# Designing a minibinder against YtcD

The target is YtcD, a putative bacterial HTH-type transcriptional regulator.

Target sequence: MRPSREMEGYPHAEVYECLTDILKCKWTLEILDAISRGICRPGQLGRALPGLTPKVLQERVRKLERYGILQRIAYPTIPPHVEYRFTPRGERLAELLQTIRQFAEQWDKQNADSGTDHL

Starting binder: DDDDDDEFELDEEDEGLSPGKRRYRTMKRIMKRILRFYKKRGIISKKQFEKIMEQMMKKLEEYLLEEQ

Folding the sequences together gives this model.
């Protein structure tokens, strides 16, 4: 039996490594943020993120797929269409991003009139 | 196209820091990167940055250092 390190037996160690590596790259956070809000088709992403080329988009999503964060779903329609969705592992990252947005909104409301904190 | 690539390394190789301290520094760097992204986009303000950082680190510490 191997002794445990801070990485082994640590269920979110993969998330830390993933975040470090993917956050090096431009567009990664923009793409993840858009997908978390339902913008999940390549054409939609390109329109929502001016300056993101199809080549760069493909490079970023391939990396996110290799990390098990996103999955590419090809629907058997005519013509076929593609969506990118969070995997179960990627849902934790999506929750982190959403929590940050909620903190920002909640903080502004508390400064205005609300004292309620949703966790 | 991605000339603006900003690469950084974690301070994990800084020395024989305890596992908890290395993990905390890693969390802090990751969170700072994410919050800079939101600040650049105007979703959080400069004043909010520090307070959100403090709150998020507290929640992460609660989840990560105590339980898995």
């Amino acid at each position: 039996m191997r002794p445990s390190r801070e990485m082994e037996g640590y269920p979110h160690a993969e998330v830390y490594e993933c975040l470090t590596d993917i956050l090096k790259c431009k567009w990664t956070l923009e793409i993840l943020d858009a997908i978390s809000r339902g913008i999940c088709r390549p054409g939609q992403l390109g329109r929502a993120l001016p300056g993101l080329t199809p080549k760069v988009l493909q490079e970023r999503v391939r990396k996110l797929e290799r990390y098990g964060i996103l999955q590419r779903i090809a629907y058997p329609t005519i013509p076929p269409h593609v969506e990118y969705r969070f995997t179960p592992r990627g849902e934790r990252l999506a929750e982190l991003l959403q929590t940050i947005r909620q903190f920002a909104e909640q903080w502004d409301k508390q400064n205005a009139d609300s004292g309620t904190d949703h966790l | 196209d991605d000339d603006d690539d900003d690469e950084f390394e974690l301070d994990e190789e800084d020395e024989g820091l305890s596992p908890g301290k290395r993990r905390y520094r890693t969390m802090k760097r990751i969170m700072k990167r994410i919050l800079r992204f939101y600040k650049k986009r105007g979703i959080i303000s400069k004043k909010q940055f520090e307070k959100i950082m403090e709150q998020m680190m507290k929640k992460l510490e609660e989840y990560l250092l105590e339980e898995q």

All complexes described here were modelled, so every binding outcome is a prediction rather than a measurement.

## Around target Tyr16 and Leu29

Trial 1 made two substitutions in the starting binder, T26N and L64V. Thr26, in helix 1, and Leu64, in helix 2, both rested against target Tyr16. The variant was predicted to bind worse. It had no reliable pose, so neither the more polar asparagine nor the shorter valine could be singled out.

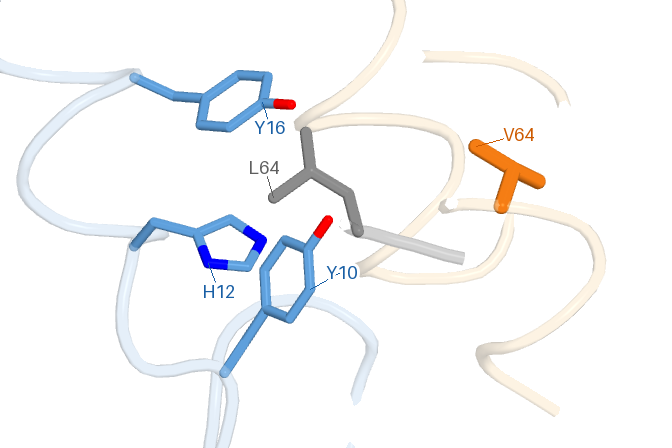
L64V laid onto the earlier pose near target Tyr10, His12 and Tyr16, with the old side chain gray, the new one orange and target residues blue. Dashes in these pictures mark polar contacts in a single prediction; the description keeps to bonds found in a majority of the models.

Trial 2 combined D6E and F37W. Asp6, in the binder's opening loop, grazed target Lys24, while Phe37 in helix 1 lay against target Leu29, Glu30 and Asp33. Predicted affinity fell, again without a dependable pose. The larger tryptophan ring may have fitted poorly, but it was not tested alone.

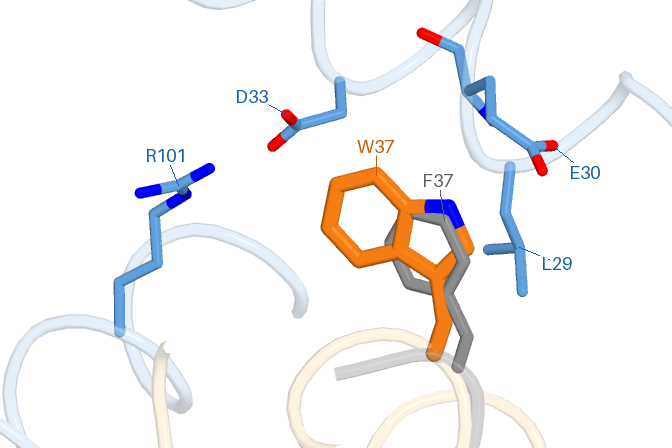
F37W laid onto the earlier pose beside target Leu29, Glu30, Asp33 and Arg101.

## The patch around target Asp108

Trial 3 introduced G20A and Q48S. Gly20 in helix 1 had no lasting target contact. Gln48 in helix 2 touched target Trp107 and hydrogen-bonded to target Asp108 and the backbone of Ala104. This design was predicted to bind better and became the template for subsequent substitutions.

Ser48 kept only the bond to target Asp108, and the pose shifted. Binder Arg41 gained a salt bridge to target Asp33, Ile43 met target Glu105, and the Ser45 backbone bonded to target Asp108, while binder Gln55 and Leu64 lost contacts. The short serine may have allowed this reseating, and Ala20, still making no contact, may have steadied its helix.

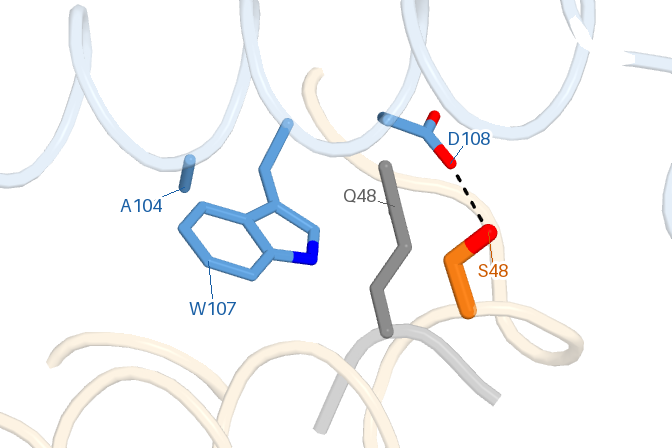
Q48S with target Ala104, Trp107 and Asp108.

In trial 4, L35A shortened a helix 1 residue that brushed target Ile100 and Ala104, and S48A removed the hydroxyl bonded to target Asp108. Predicted affinity fell sharply, and no pose could be trusted. Losing the hydrogen bond, the leucine's hydrophobic bulk, or both could account for this.

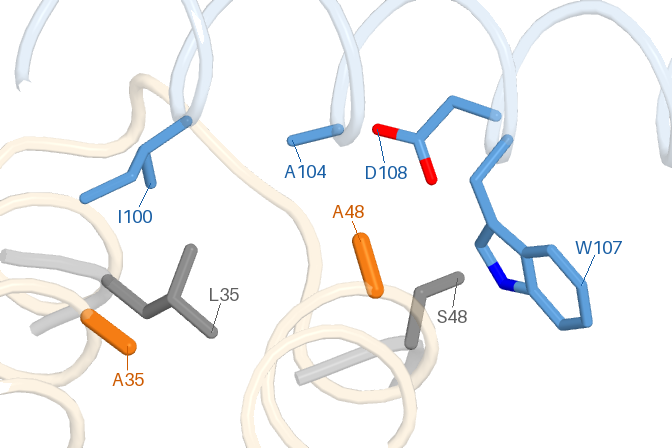
S48A and L35A with target Ile100, Ala104, Trp107 and Asp108.

## Binder loops and the target's Ile100 surface

Trial 5 changed two loop residues through F8W and I44M. Phe8 had touched target Leu23 and Lys24, and Ile44 had touched target Ala104. Predicted affinity rose, and both substitutions entered the template.

Trp8 added target Thr20 to its neighbours, and Met44 lay against target Asp108. Binder Gln55 regained target Phe103, while binder Ile30 left target Tyr16. The broader ring plausibly covered more surface, although the flexible methionine could also have contributed.

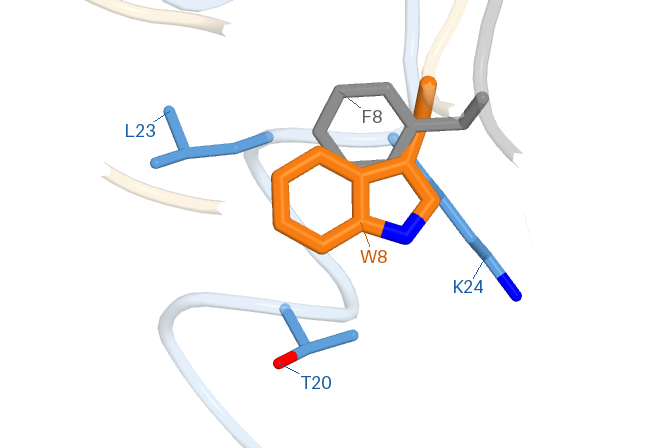
F8W beside target Thr20, Leu23 and Lys24.

Trial 6 paired I43A with K47M. Ile43, in the loop between the helices, sat against target Arg101 and Glu105; Lys47 in helix 2 had no steady partner. The pair was predicted to bind worse.

Ala43 only skimmed target Ala104, Glu105 and Asp108, and Met47 found no partner. Binder Trp8 and Lys59 also lost contacts, and binder Arg33 lost a salt bridge to target Glu30. Alanine was probably too short to cover the hydrocarbon stems of the charged target residues as isoleucine had.

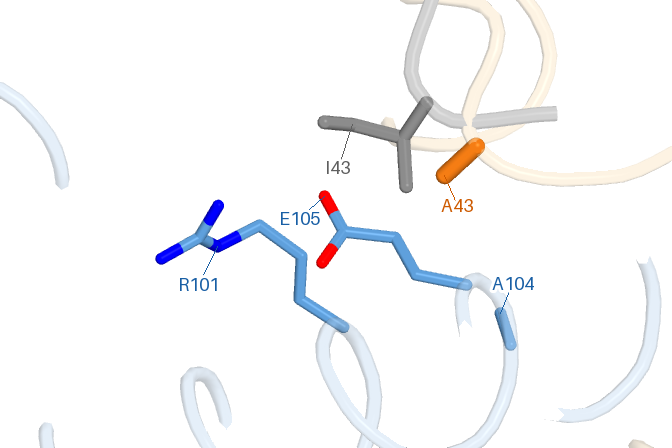
I43A near target Arg101, Ala104 and Glu105.

Trial 7 tested M31Y, at a helix 1 residue touching target Ile100, together with K47H at the non-contacting position. Predicted affinity dropped. Tyr31 still touched target Ile100, His47 made no stable contact, and binder Trp8 slipped off target Leu23. These small differences did not explain the result.

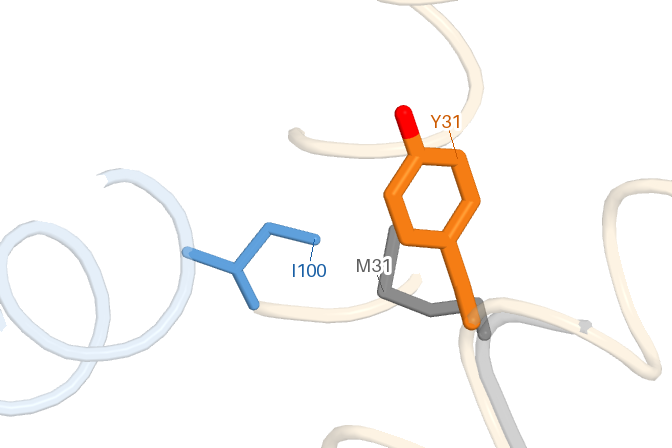
M31Y next to target Ile100.

## The binder's C-terminal end and the hydrophobic centre

Trial 8 brought K51A and E67M. Lys51 in helix 2 leaned on target Trp107, whereas Glu67 in the tail had no consistent contact. The variant was predicted to bind better and replaced the template.

Ala51 still touched target Trp107, and Met67 reached target Val15 and Arg89. Binder Tyr63 gained target Arg92 and Leu93. Binder Arg33 gained target Leu23 but lost its salt bridge, and binder Ile34 and Met44 each lost a contact. A nonpolar residue at 67 may have helped seat the end of helix 2, though its effect was not separated from that of K51A.

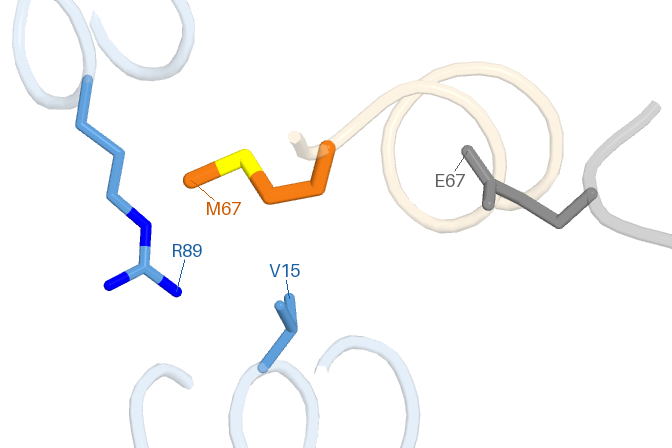
E67M near target Val15 and Arg89, with the old binder laid onto the new pose.

Trial 9 made I34K and L60H. Ile34 in helix 1 nestled among target Leu23, Leu97 and Ile100, and Leu60 in helix 2 lightly touched target Leu96. The design was predicted to bind far worse and had no credible pose. Burying lysine's charge among hydrophobic side chains is costly and was a likely cause, with the polar histidine possibly adding to it.

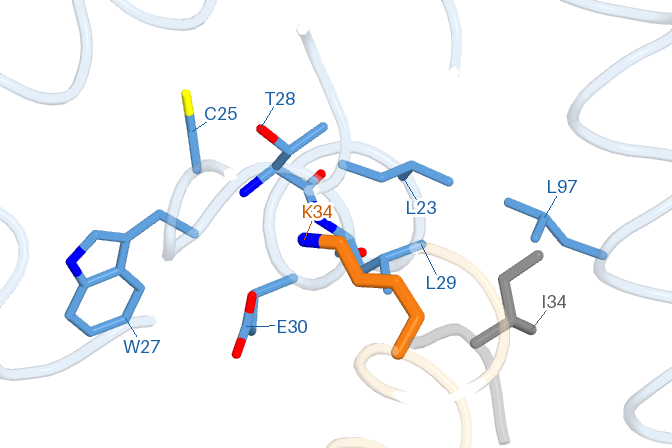
I34K laid onto the earlier pose near target residues including Leu23, Leu29 and Leu97.

Trial 10 introduced two acidic residues, Y63E and M67D. Tyr63 had covered target Arg92, Leu93 and Leu96, and Met67 had touched target Val15 and Arg89. A steep fall in predicted affinity followed.

Neither new residue held any contact, and binder Gln55 and Leu64 each lost one. Despite the nearby target arginines, this patch appeared to suit nonpolar packing more than charge pairing.

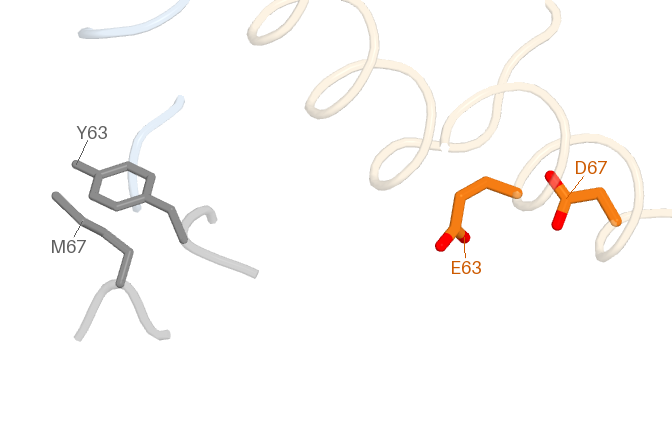
Y63E and M67D, with the old binder laid onto the new pose and no target residue close enough to draw.

## Hydrogen bonds to target Leu97 and Asp108

Trial 11 combined Y38F and S48D. Tyr38 in helix 1 hydrogen-bonded to the backbone of target Leu97 and lay against target Ile100 and Arg101. Ser48 touched target Trp107 and bonded to target Asp108. The variant was predicted to bind worse.

Both new residues kept their packing but lost their hydrogen bonds, and Asp48 placed a negative charge beside target Asp108. Either the missing bonds or the repulsion could have been responsible.

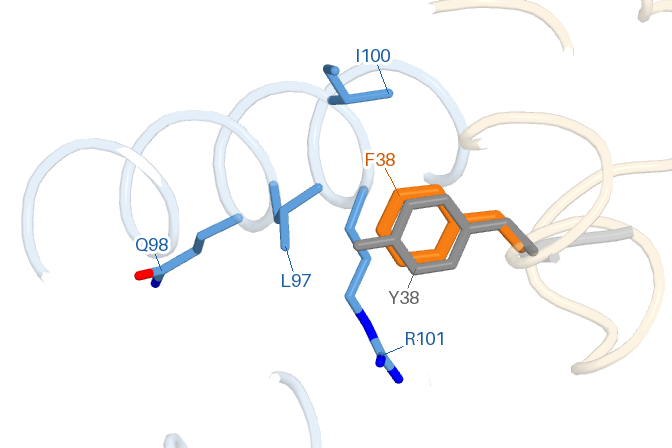
Y38F with target Leu97, Gln98, Ile100 and Arg101.

## Packing along the two binder helices

Trial 12 tried M56I and L64V, both in helix 2. Met56 contacted target Ile100 and Phe103, and Leu64 contacted target Val15 and Tyr16. Predicted affinity declined. Ile56 kept only target Phe103, and Val64 only target Tyr16. Branched isoleucine may have lacked methionine's reach, but this trial alone could not apportion the loss.

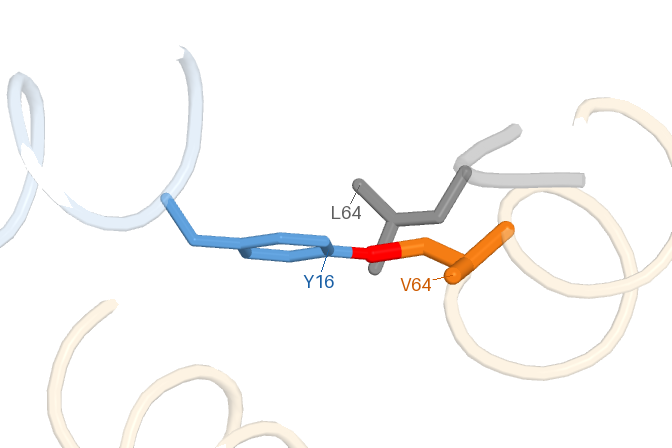
L64V beside target Tyr16, with the old binder laid onto the new pose.

Trial 13 used M31F and L64F, replacing the methionine on target Ile100 and the leucine on target Val15 and Tyr16. This design was predicted to bind much worse.

Phe31 stayed on target Ile100, but Phe64 held only target Tyr16, and binder Tyr63 lost target Arg92, Leu93 and Leu96. The added bulk may have pried the end of helix 2 away. Both aromatic residues tried at position 31 had now accompanied a predicted loss, though neither was tested alone.

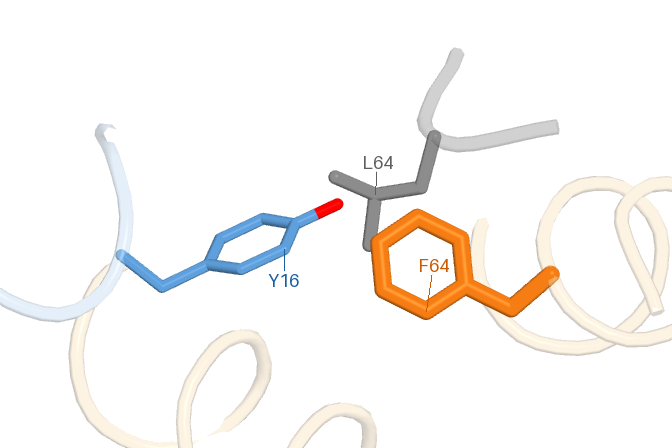
L64F beside target Tyr16, with the old binder laid onto the new pose.

Trial 14 made R33W and L64Y. Arg33 in helix 1 hydrogen-bonded to the backbone of target Leu23 and touched target Leu23 and Leu29; Leu64 still sat on target Val15 and Tyr16. Predicted affinity fell a long way, leaving no reliable pose. Tryptophan probably could not reproduce arginine's bond, and another ring at 64 may have caused crowding.

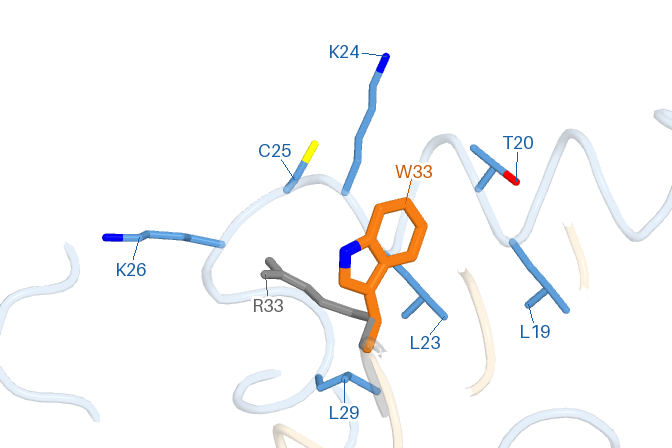
R33W near target residues including Leu23, Lys24 and Leu29.

Trial 15 paired I30T with L60Y. Ile30 in helix 1 touched target Leu19, while Leu60 just reached target Leu96. The pair was predicted to bind worse.

In a shifted pose, Thr30 touched target Leu19, Thr20 and Leu23, and Tyr60 met target Tyr16. Binder Arg23 lost target Tyr16, and binder Tyr63 traded target Arg92 and Leu93 for Tyr16. The new contacts apparently did not make up for the packing they displaced.

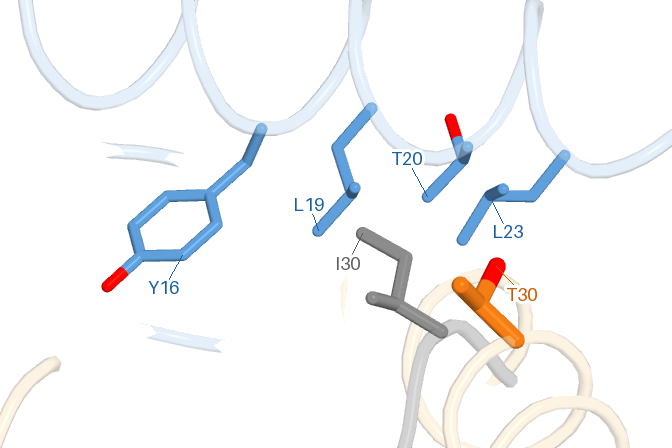
I30T among target Tyr16, Leu19, Thr20 and Leu23.

## Around target Val15

Trial 16 made L64V alone, shortening the residue on target Val15 and Tyr16. Predicted affinity rose, and the substitution joined the template.

Val64 kept both partners and added target His12. Binder Met56 gained target Thr99, and binder Tyr63 gained target Leu19, suggesting that the smaller side chain let helix 2 settle closer. Because trial 12 used the same template, its loss pointed to M56I, at least alongside Val64. It also cast suspicion on T26N in trial 1, although that template differed.

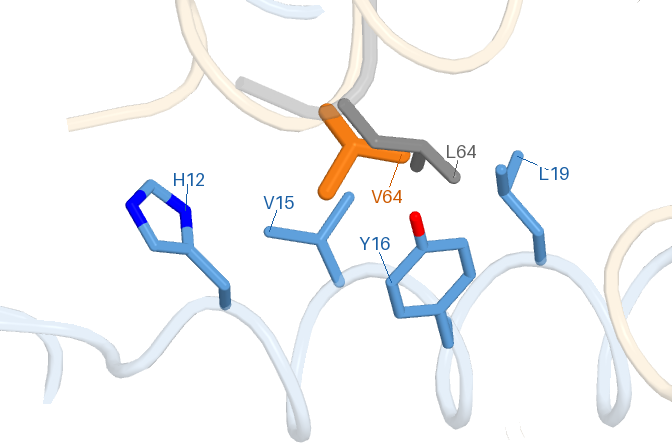
L64V with target His12, Val15, Tyr16 and Leu19.

Trial 17 tested Y63V. Tyr63 spanned target Val15, Leu19, Arg92, Leu93 and Leu96. Predicted affinity was essentially unchanged, and the template kept its tyrosine.

Val63 retained only target Arg92 and Leu96, but binder Lys59 reached target Leu96 and binder Glu66 reached target Arg92, perhaps compensating. Binder Ser48 also lost its bond to target Asp108. The ring thus seemed dispensable, suggesting that trial 10 suffered from the added charges or the loss of Met67.

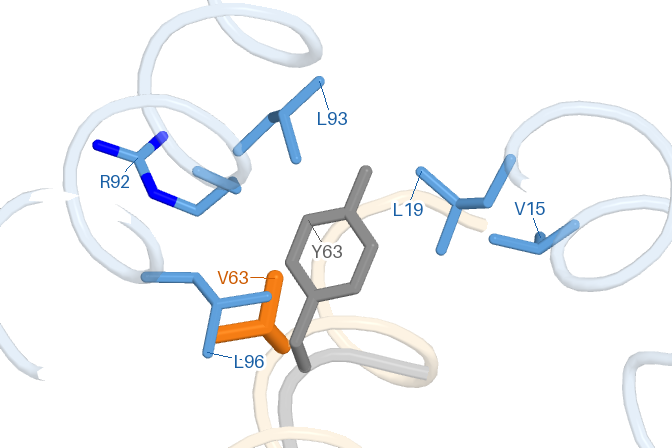
Y63V with target Val15, Leu19, Arg92, Leu93 and Leu96.

## The whole interface

The best design came from trial 16 and carried F8W, G20A, I44M, Q48S, K51A, L64V and E67M. It was predicted to bind far better than the starting binder, with a confidently modelled interface.

Final binder: DDDDDDEWELDEEDEGLSPAKRRYRTMKRIMKRILRFYKKRGIMSKKSFEAIMEQMMKKLEEYVLEMQ

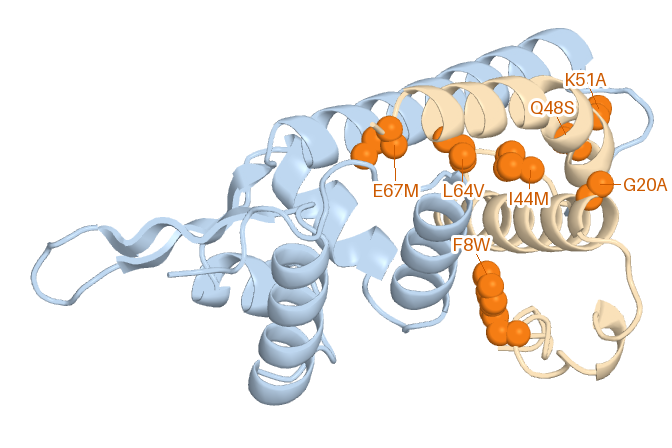
The final complex, with the target pale blue, the binder pale orange and side chains that differ from the start as orange spheres.

Most substitutions came in pairs, so individual preferences remain tentative. The predictions favor a hydrophobic centre, with binder Ile34 among target Leu23, Leu97 and Ile100, and flexible methionines at 31 and 56 against target Ile100. Around it, they favor binder Trp8, Phe37 and Ile43 for packing, and binder Arg33, Tyr38 and Ser48 for hydrogen bonds to the target's Leu23 backbone, Leu97 backbone and Asp108, respectively. Near target Val15, they favor a compact valine at binder position 64, methionine at 67, and either tyrosine or valine at 63.

They disfavor charge at binder position 34, acidic residues at 48, 63 and 67, and aromatic rings at 31, 33, 60 and 64. They also argue against trimming binder Leu35 or Ile43 to alanine, or replacing Met56 with the shorter-reaching isoleucine.